# A minibinder along the helices of a diguanylate cyclase

The binder covered a long helix on a diguanylate cyclase from a Chloroflexota bacterium, a surface charged at one end and largely hydrophobic toward the other. It also reached a second helix and a nearby loop.

Target sequence: MIAQRTRVLLVEDNPGDARLVRESLNDGLPGQFTVQVAESLTQALETLRTAADEVDVVLLDLSLPDSQGLETYRAVHAMAPAVPILVLSGLNDESIALKAVNEGAQDFLRKARVDGEVLPRAIRYAIERHRMLEQVRQLAVADELTGLVNRRGFLLLAEYQRNLAERKGTSLCLIFLDIDHFKLTNDQFGHDEGDRALRELAGILLRTFRRSDVVARLGGDEFIVLMADINGDGLRIVLDRVEKNVQAFNQEARFPWRLAISVGVARSDPAKPTTLESLMAAADQAMYKEKEQSRLAS

Starting binder sequence: MNEIIEKFKEVLKDIMNNTDDPEEAIEKLGEAVEEAKEEIEEAAEKGYNPLVAKVMKFQLSKFLEKFRDYADKLKEEEEEEE

In silico complex, binder last:
Amino acid sequence: MIAQRTRVLLVEDNPGDARLVRESLNDGLPGQFTVQVAESLTQALETLRTAADEVDVVLLDLSLPDSQGLETYRAVHAMAPAVPILVLSGLNDESIALKAVNEGAQDFLRKARVDGEVLPRAIRYAIERHRMLEQVRQLAVADELTGLVNRRGFLLLAEYQRNLAERKGTSLCLIFLDIDHFKLTNDQFGHDEGDRALRELAGILLRTFRRSDVVARLGGDEFIVLMADINGDGLRIVLDRVEKNVQAFNQEARFPWRLAISVGVARSDPAKPTTLESLMAAADQAMYKEKEQSRLAS
Amino acid sequence: MNEIIEKFKEVLKDIMNNTDDPEEAIEKLGEAVEEAKEEIEEAAEKGYNPLVAKVMKFQLSKFLEKFRDYADKLKEEEEEEE
């Protein structure tokens, strides 16, 4: 099958209105849509709770047997914030539909204007507008907590550097790091102290690595550094500096917790093709082995 | 740097909600892309990683190309309705 079908969740309790929607989609673009109907807010929320990833767009009547008005929109949006919502309005609720658009619905469409040309177009526009806003969100490359490069930014930058290193015949080095016992720090001292530990490690890494190195937080307590063109003993020197800076931080005793990190390193071989995924997996595995040895030794 | 992207996202929302003419929307978005690129270059001069800036500017240009394709399709459909 070459053409992708658009999967529509229609939230509508009136069988006549639901039939109009189905017929309008079939008349406009036959075979391009699949329509699942929820006859109440409760049914819609259950469908989205279990299968939001299988819904491309919600067509939402704000007046349902179990919910009325703007609260209907808010409930659906809260359950599935990643799914675009197109509001279907009747004669008496256009002002409420407009408020839903102001709160984040992609558009509204009057039921009286639903036909085989208007409805498929409105759905396509809602999906594309949502996709464009999601693409812009994906341009964000900084971790909000630490200011380091985030996971998405790291993957983009690392792939760029991998391609350059392959062309130049140079090596890459990935350094995977995580905070030992980070969950225990959160459990014992609270999330604010855990967040502080993340920010402090980020600061240590920024002071340790060069401006041209990519220093990132992948999520949780996991950090990664990409180094290109590192020569001689440069890797050993920088790893010693990381340990020294962590020790100096702990000696200052500014906080009720101490930093301990586990480190895994992987280096590419310029003579062999290497994917980013395999290099990251190797560094992660090396870090995991260090973590296991440290746990058994204590 | 995330502030630059958040500003750009809000400008895109405004263009998509308040600009009916596809050609005007393309022009406004082009201006917003160039402003975002300038802010990204300024951040790189202040010590932000220059590779990050280069990648972000490239991604903004690719996004503008996708938006132009979308806007061109809208114009073709309006012409067919006439």

Nobody measured binding here; all structures and outcomes were computed. Each candidate was built on the current lead, initially the starting design. The binder had 82 residues, so every residue numbered above 100 belongs to the target.

## The binder's first helix and far end

In our computational screen, I5K/E81D was predicted to weaken binding greatly. Ile5 had rested against the target's Val136, Leu139 and Ala140, while Glu81 formed a salt bridge with Arg121. The candidate could not be placed reliably, leaving its contacts unknown. Burying a charged lysine among hydrophobic side chains was a plausible cost.

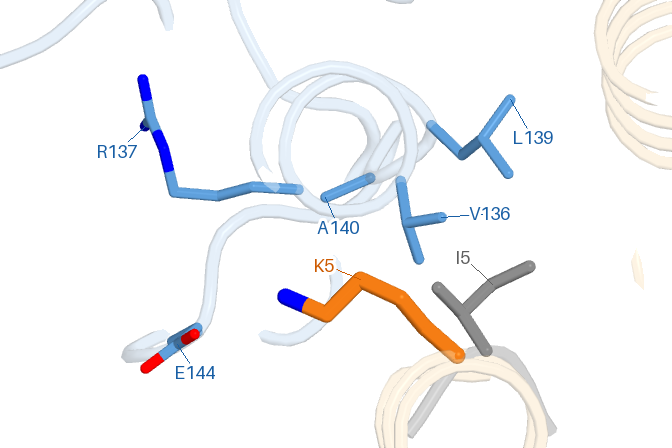
I5K beside target Val136, Leu139 and Ala140, with the old side chain gray, the new one orange and target residues blue. Throughout, dashed lines are the polar contacts of just the one model drawn; only those that persist from model to model count as bonds in the text.

When N2S/K66L went into the binder, predicted affinity fell sharply. Asn2 had hydrogen-bonded to the backbone of Val141 and Ala142, whereas Lys66 only grazed Met132 and Gln135. Again, no dependable arrangement emerged. Serine may have been too short to replace those bonds, though the two mutations were not separated.

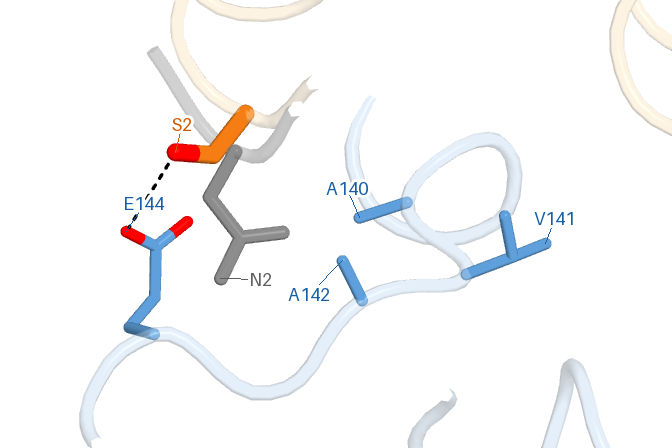
N2S beside target Ala140, Val141 and Ala142.

Variant L12M/E81D showed a loss in modelled affinity. Leu12 had contacted Leu133, but methionine leaned on Val136 instead, and the binder's Gln59 and Leu60 lost Leu139. Asp81 kept the salt bridge to Arg121, so disturbed packing seemed the likelier cause. The starting design remained the current lead.

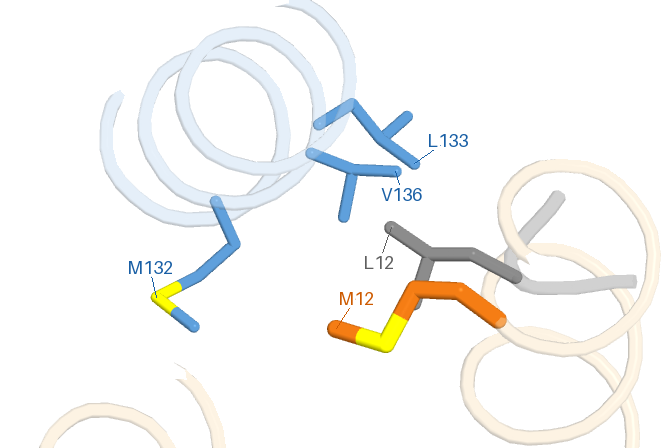
L12M beside target Met132, Leu133 and Val136.

In the screen, M16F/E77D was predicted to strengthen binding. Met16 had touched only Arg129; phenylalanine also reached Met132 and Leu133, and its backbone hydrogen-bonded to Arg129. Asp77 lacked glutamate's salt bridge to Arg124 in this model, but touched Arg121 and kept the hydrogen bond to Tyr125. Tyr70 replaced Asn17 in bonding to Arg129. Broader hydrophobic coverage may have helped, and both mutations were carried forward.

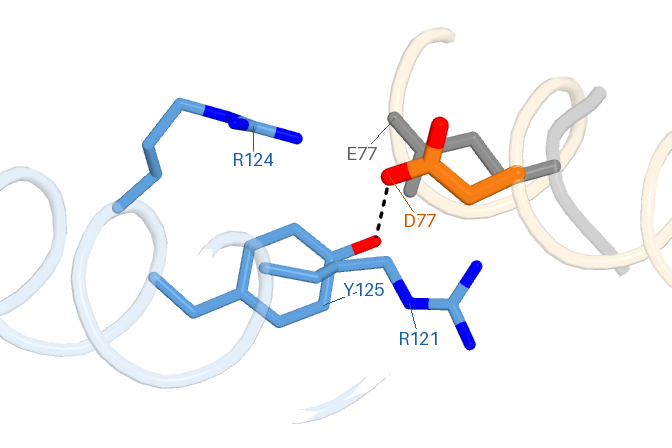
E77D beside target Arg121, Arg124 and Tyr125.

With F8L/K9Y added, computed affinity rose. Leu8 preserved phenylalanine's contact with Val136. Lys9 had also touched Val136, but tyrosine lay against Leu133 and Arg137, while Lys13 let go of Leu133. An aromatic ring suits both leucine and the long side chain of arginine, which may explain the pair's gain. This candidate became the current lead.

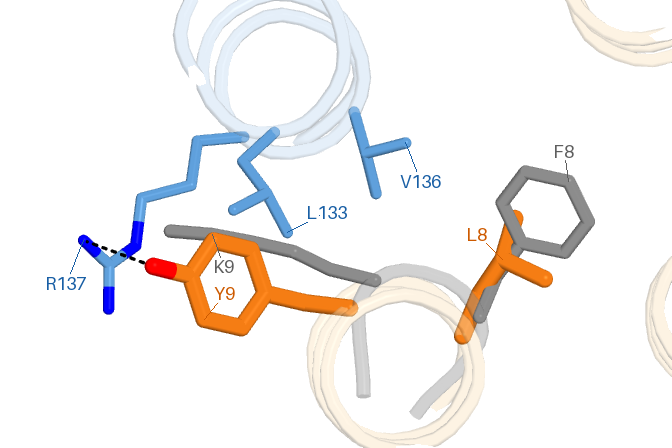
F8L/K9Y beside target Leu133, Val136 and Arg137.

Variant L12F/L74V gave a large loss in predicted affinity and was dropped. In the current lead, Leu12 touched both Met132 and Leu133; phenylalanine kept only Leu133. Val74 still met Tyr125, but Phe63 lost Gln135 and Tyr70 lost its hydrogen bond to Arg129. The ring may have crowded its neighbours, although shortening residue 74 could also have contributed.

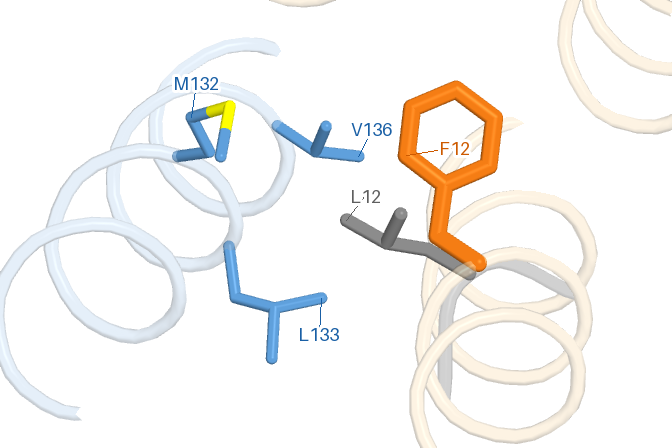
L12F beside target Met132, Leu133 and Val136.

## The central patch, the loop and the charged edge

The screen predicted that M1S/F63L would leave binding about unchanged. Neither residue at position 1 held a lasting target contact. Leu63 retained Met132 and Val136 but gave up Gln135, and Lys66 settled against Met132. A smaller hydrophobic side chain apparently sufficed, but the current lead stayed.

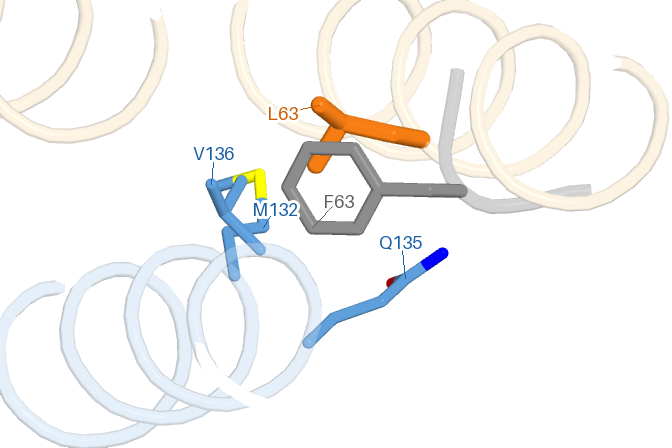
F63L beside target Met132, Gln135 and Val136.

When G47S/P50Y was introduced, expected affinity fell, and the pair was set aside. Gly47's backbone had hydrogen-bonded to Arg211, which Pro50 brushed. Neither replacement engaged the target steadily, and Asn49 lost its bonds to the backbone of Arg211 and Asp213. Glycine permits unusual backbone angles and proline restricts them, so replacing both may have reshaped the turn.

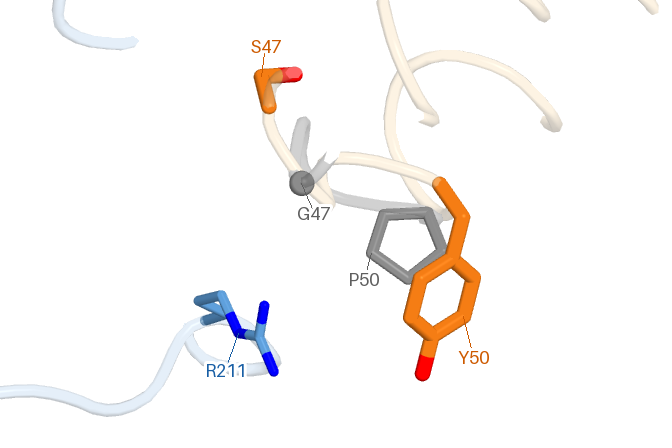
G47S/P50Y beside target Arg211.

Variant A44K/D77E showed essentially no change in computed affinity and was not kept. Residue 44 bonded to Arg211 through its backbone with either side chain. In the current lead's model, Asp77 formed salt bridges with Arg121 and Arg124 and a hydrogen bond with Tyr125; glutamate did likewise. This reversal hinted, without isolating it, that M16F had mattered more than E77D.

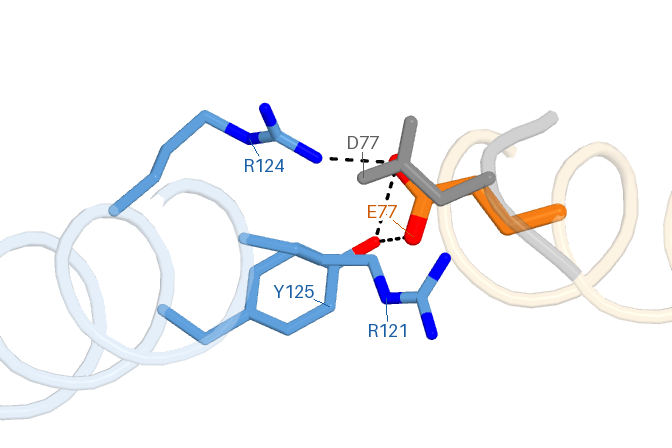
D77E beside target Arg121, Arg124 and Tyr125.

In our screen, N17R/E81S was predicted to leave binding much as it was. Arg17 lay against Asn102, which asparagine had only skimmed. Ser81 replaced a salt bridge to Arg121 with a hydrogen bond, and Asp77 also lost its bridge to that arginine. Either these charge pairs contributed little or new contacts offset them. Neither mutation was retained.

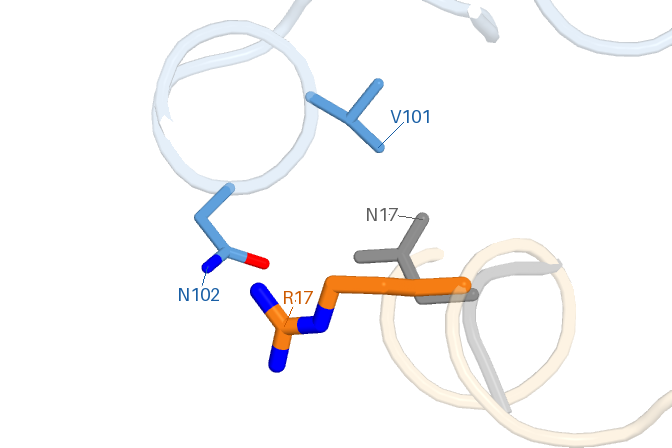
N17R beside target Val101 and Asn102.

With Y9G/N49F in the binder, modelled affinity fell. Glycine surrendered nearly all of tyrosine's packing on Leu133 and Arg137, and it also tends to destabilize helices. Phe49 merely grazed Arg211, lacking the amide that had bonded to the backbone of Arg211 and Asp213. Either mutation could have been responsible, and both were discarded.

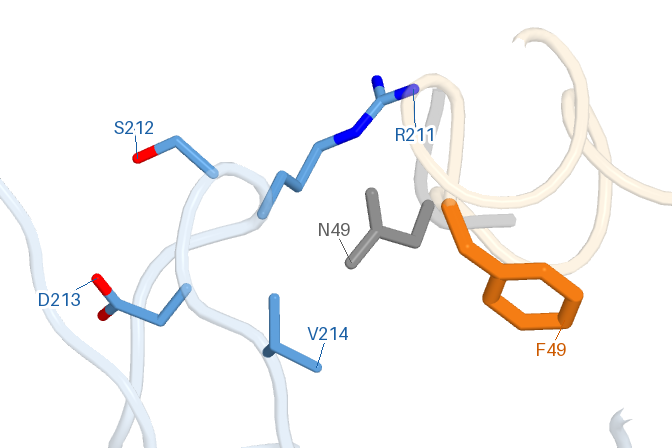
N49F beside target Arg211, Ser212 and Asp213.

## Along the binder's third helix

Variant L51N/E81S brought no real change in predicted affinity. Leu51 had contacted Leu157, Tyr160 and Gln161; asparagine kept only Tyr160, and Ser81 scarcely reached Arg121. In the loop, Asn49 gained a bond to the backbone of Ser212 as Gly47 lost its bond to Arg211. Neither original side chain seemed essential, though the current lead kept both.

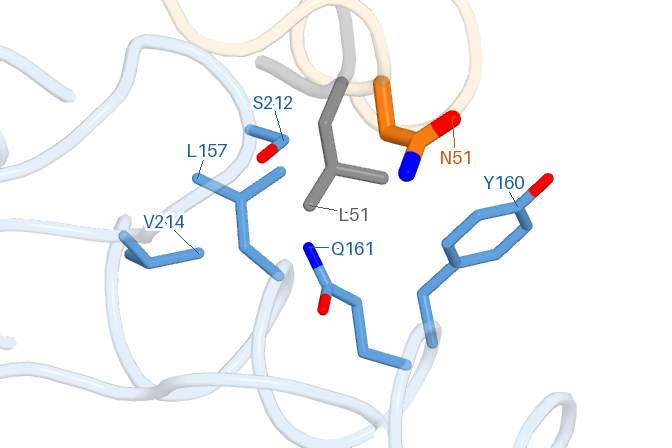
L51N beside target Leu157, Tyr160 and Gln161.

In the screen, P50I/F63Y was predicted to weaken binding. Ile50 pressed against Arg211 more than proline had, and Tyr63 kept phenylalanine's contacts while adding a hydrogen bond to the backbone of Met132. These local gains did not explain the result. Elsewhere, Asn2 lost its contact with Ala140 and its bond to Val141, and Tyr70 lost Tyr125, suggesting that the binder had shifted. The candidate went no further.

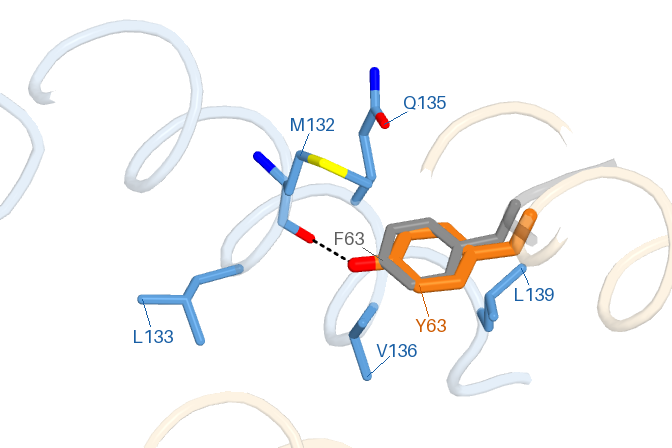
F63Y beside target Met132, Gln135 and Val136.

When L51I/L74W went in, predicted affinity roughly held. Ile51 kept only Gln161 among leucine's partners, Trp74 met Tyr125 as leucine had, and Phe16 regained a backbone hydrogen bond to Arg129. The large ring found no new partner, perhaps explaining the lack of benefit. The current lead stood.

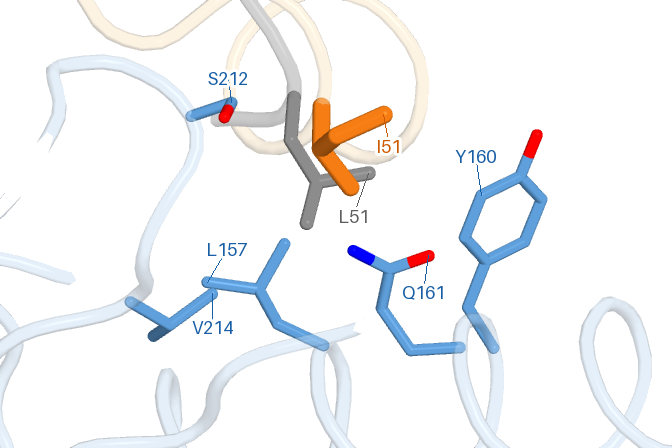
L51I beside target Leu157, Tyr160 and Gln161.

Variant L51K/Q59V showed a loss in computed affinity and was not adopted. Lys51 touched only Gln161, Val59 kept glutamine's contact with Leu139, and Asn2 lost its bond to Val141. Isoleucine had shed the same contacts at position 51 without evident cost, so lysine's charge or valine's poor fit to a helix seemed likelier explanations.

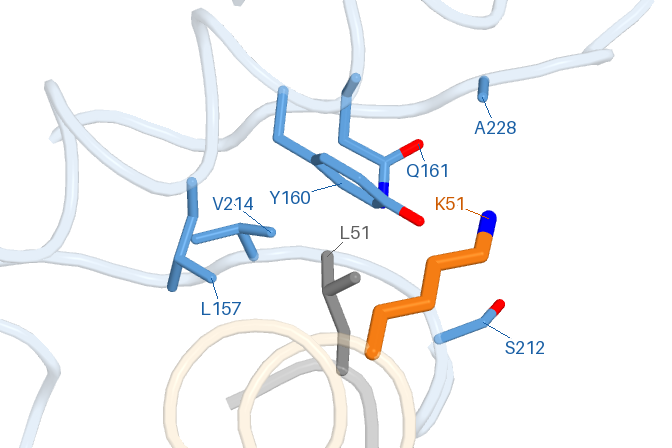
L51K beside target Leu157, Tyr160 and Gln161.

## The whole interface

The best design overall was F8L/K9Y/M16F/E77D, predicted to bind far better than the start and modelled with a confident interface.

Final binder sequence: MNEIIEKLYEVLKDIFNNTDDPEEAIEKLGEAVEEAKEEIEEAAEKGYNPLVAKVMKFQLSKFLEKFRDYADKLKEDEEEEE

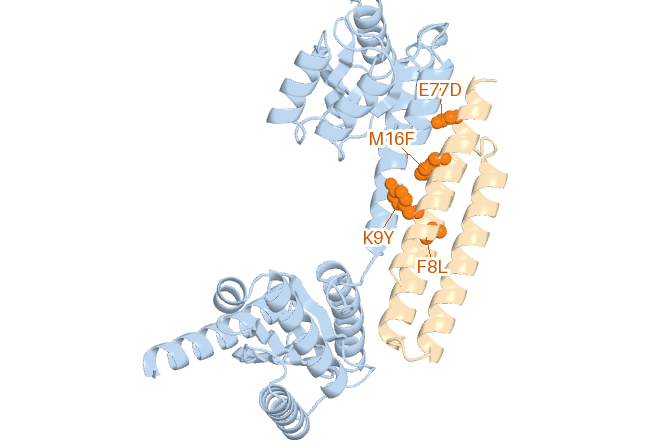
The final complex, with the target pale blue, the binder pale orange and the side chains of F8L/K9Y/M16F/E77D as orange spheres.

The predictions favored hydrophobic coverage of the target from Met132 to Leu139, supplied by the binder's Ile5, Leu8, Leu12, Leu60 and Phe63 and broadened by aromatic rings at 9 and 16. Leucine also served at 63. They favored polar anchors around this patch: Asn2 and Asn49 against the target's backbone, Tyr70 against Arg129, and either acidic residue at 77. Position 51 tolerated asparagine or isoleucine, and 81 tolerated serine.

Because mutations came in pairs, the cautions were less certain. The predictions disfavored candidates that put lysine at 5 or 51, exchanged Leu12 for methionine or phenylalanine, stripped away Tyr9, removed either anchoring asparagine, or altered the turn at Gly47 and Pro50.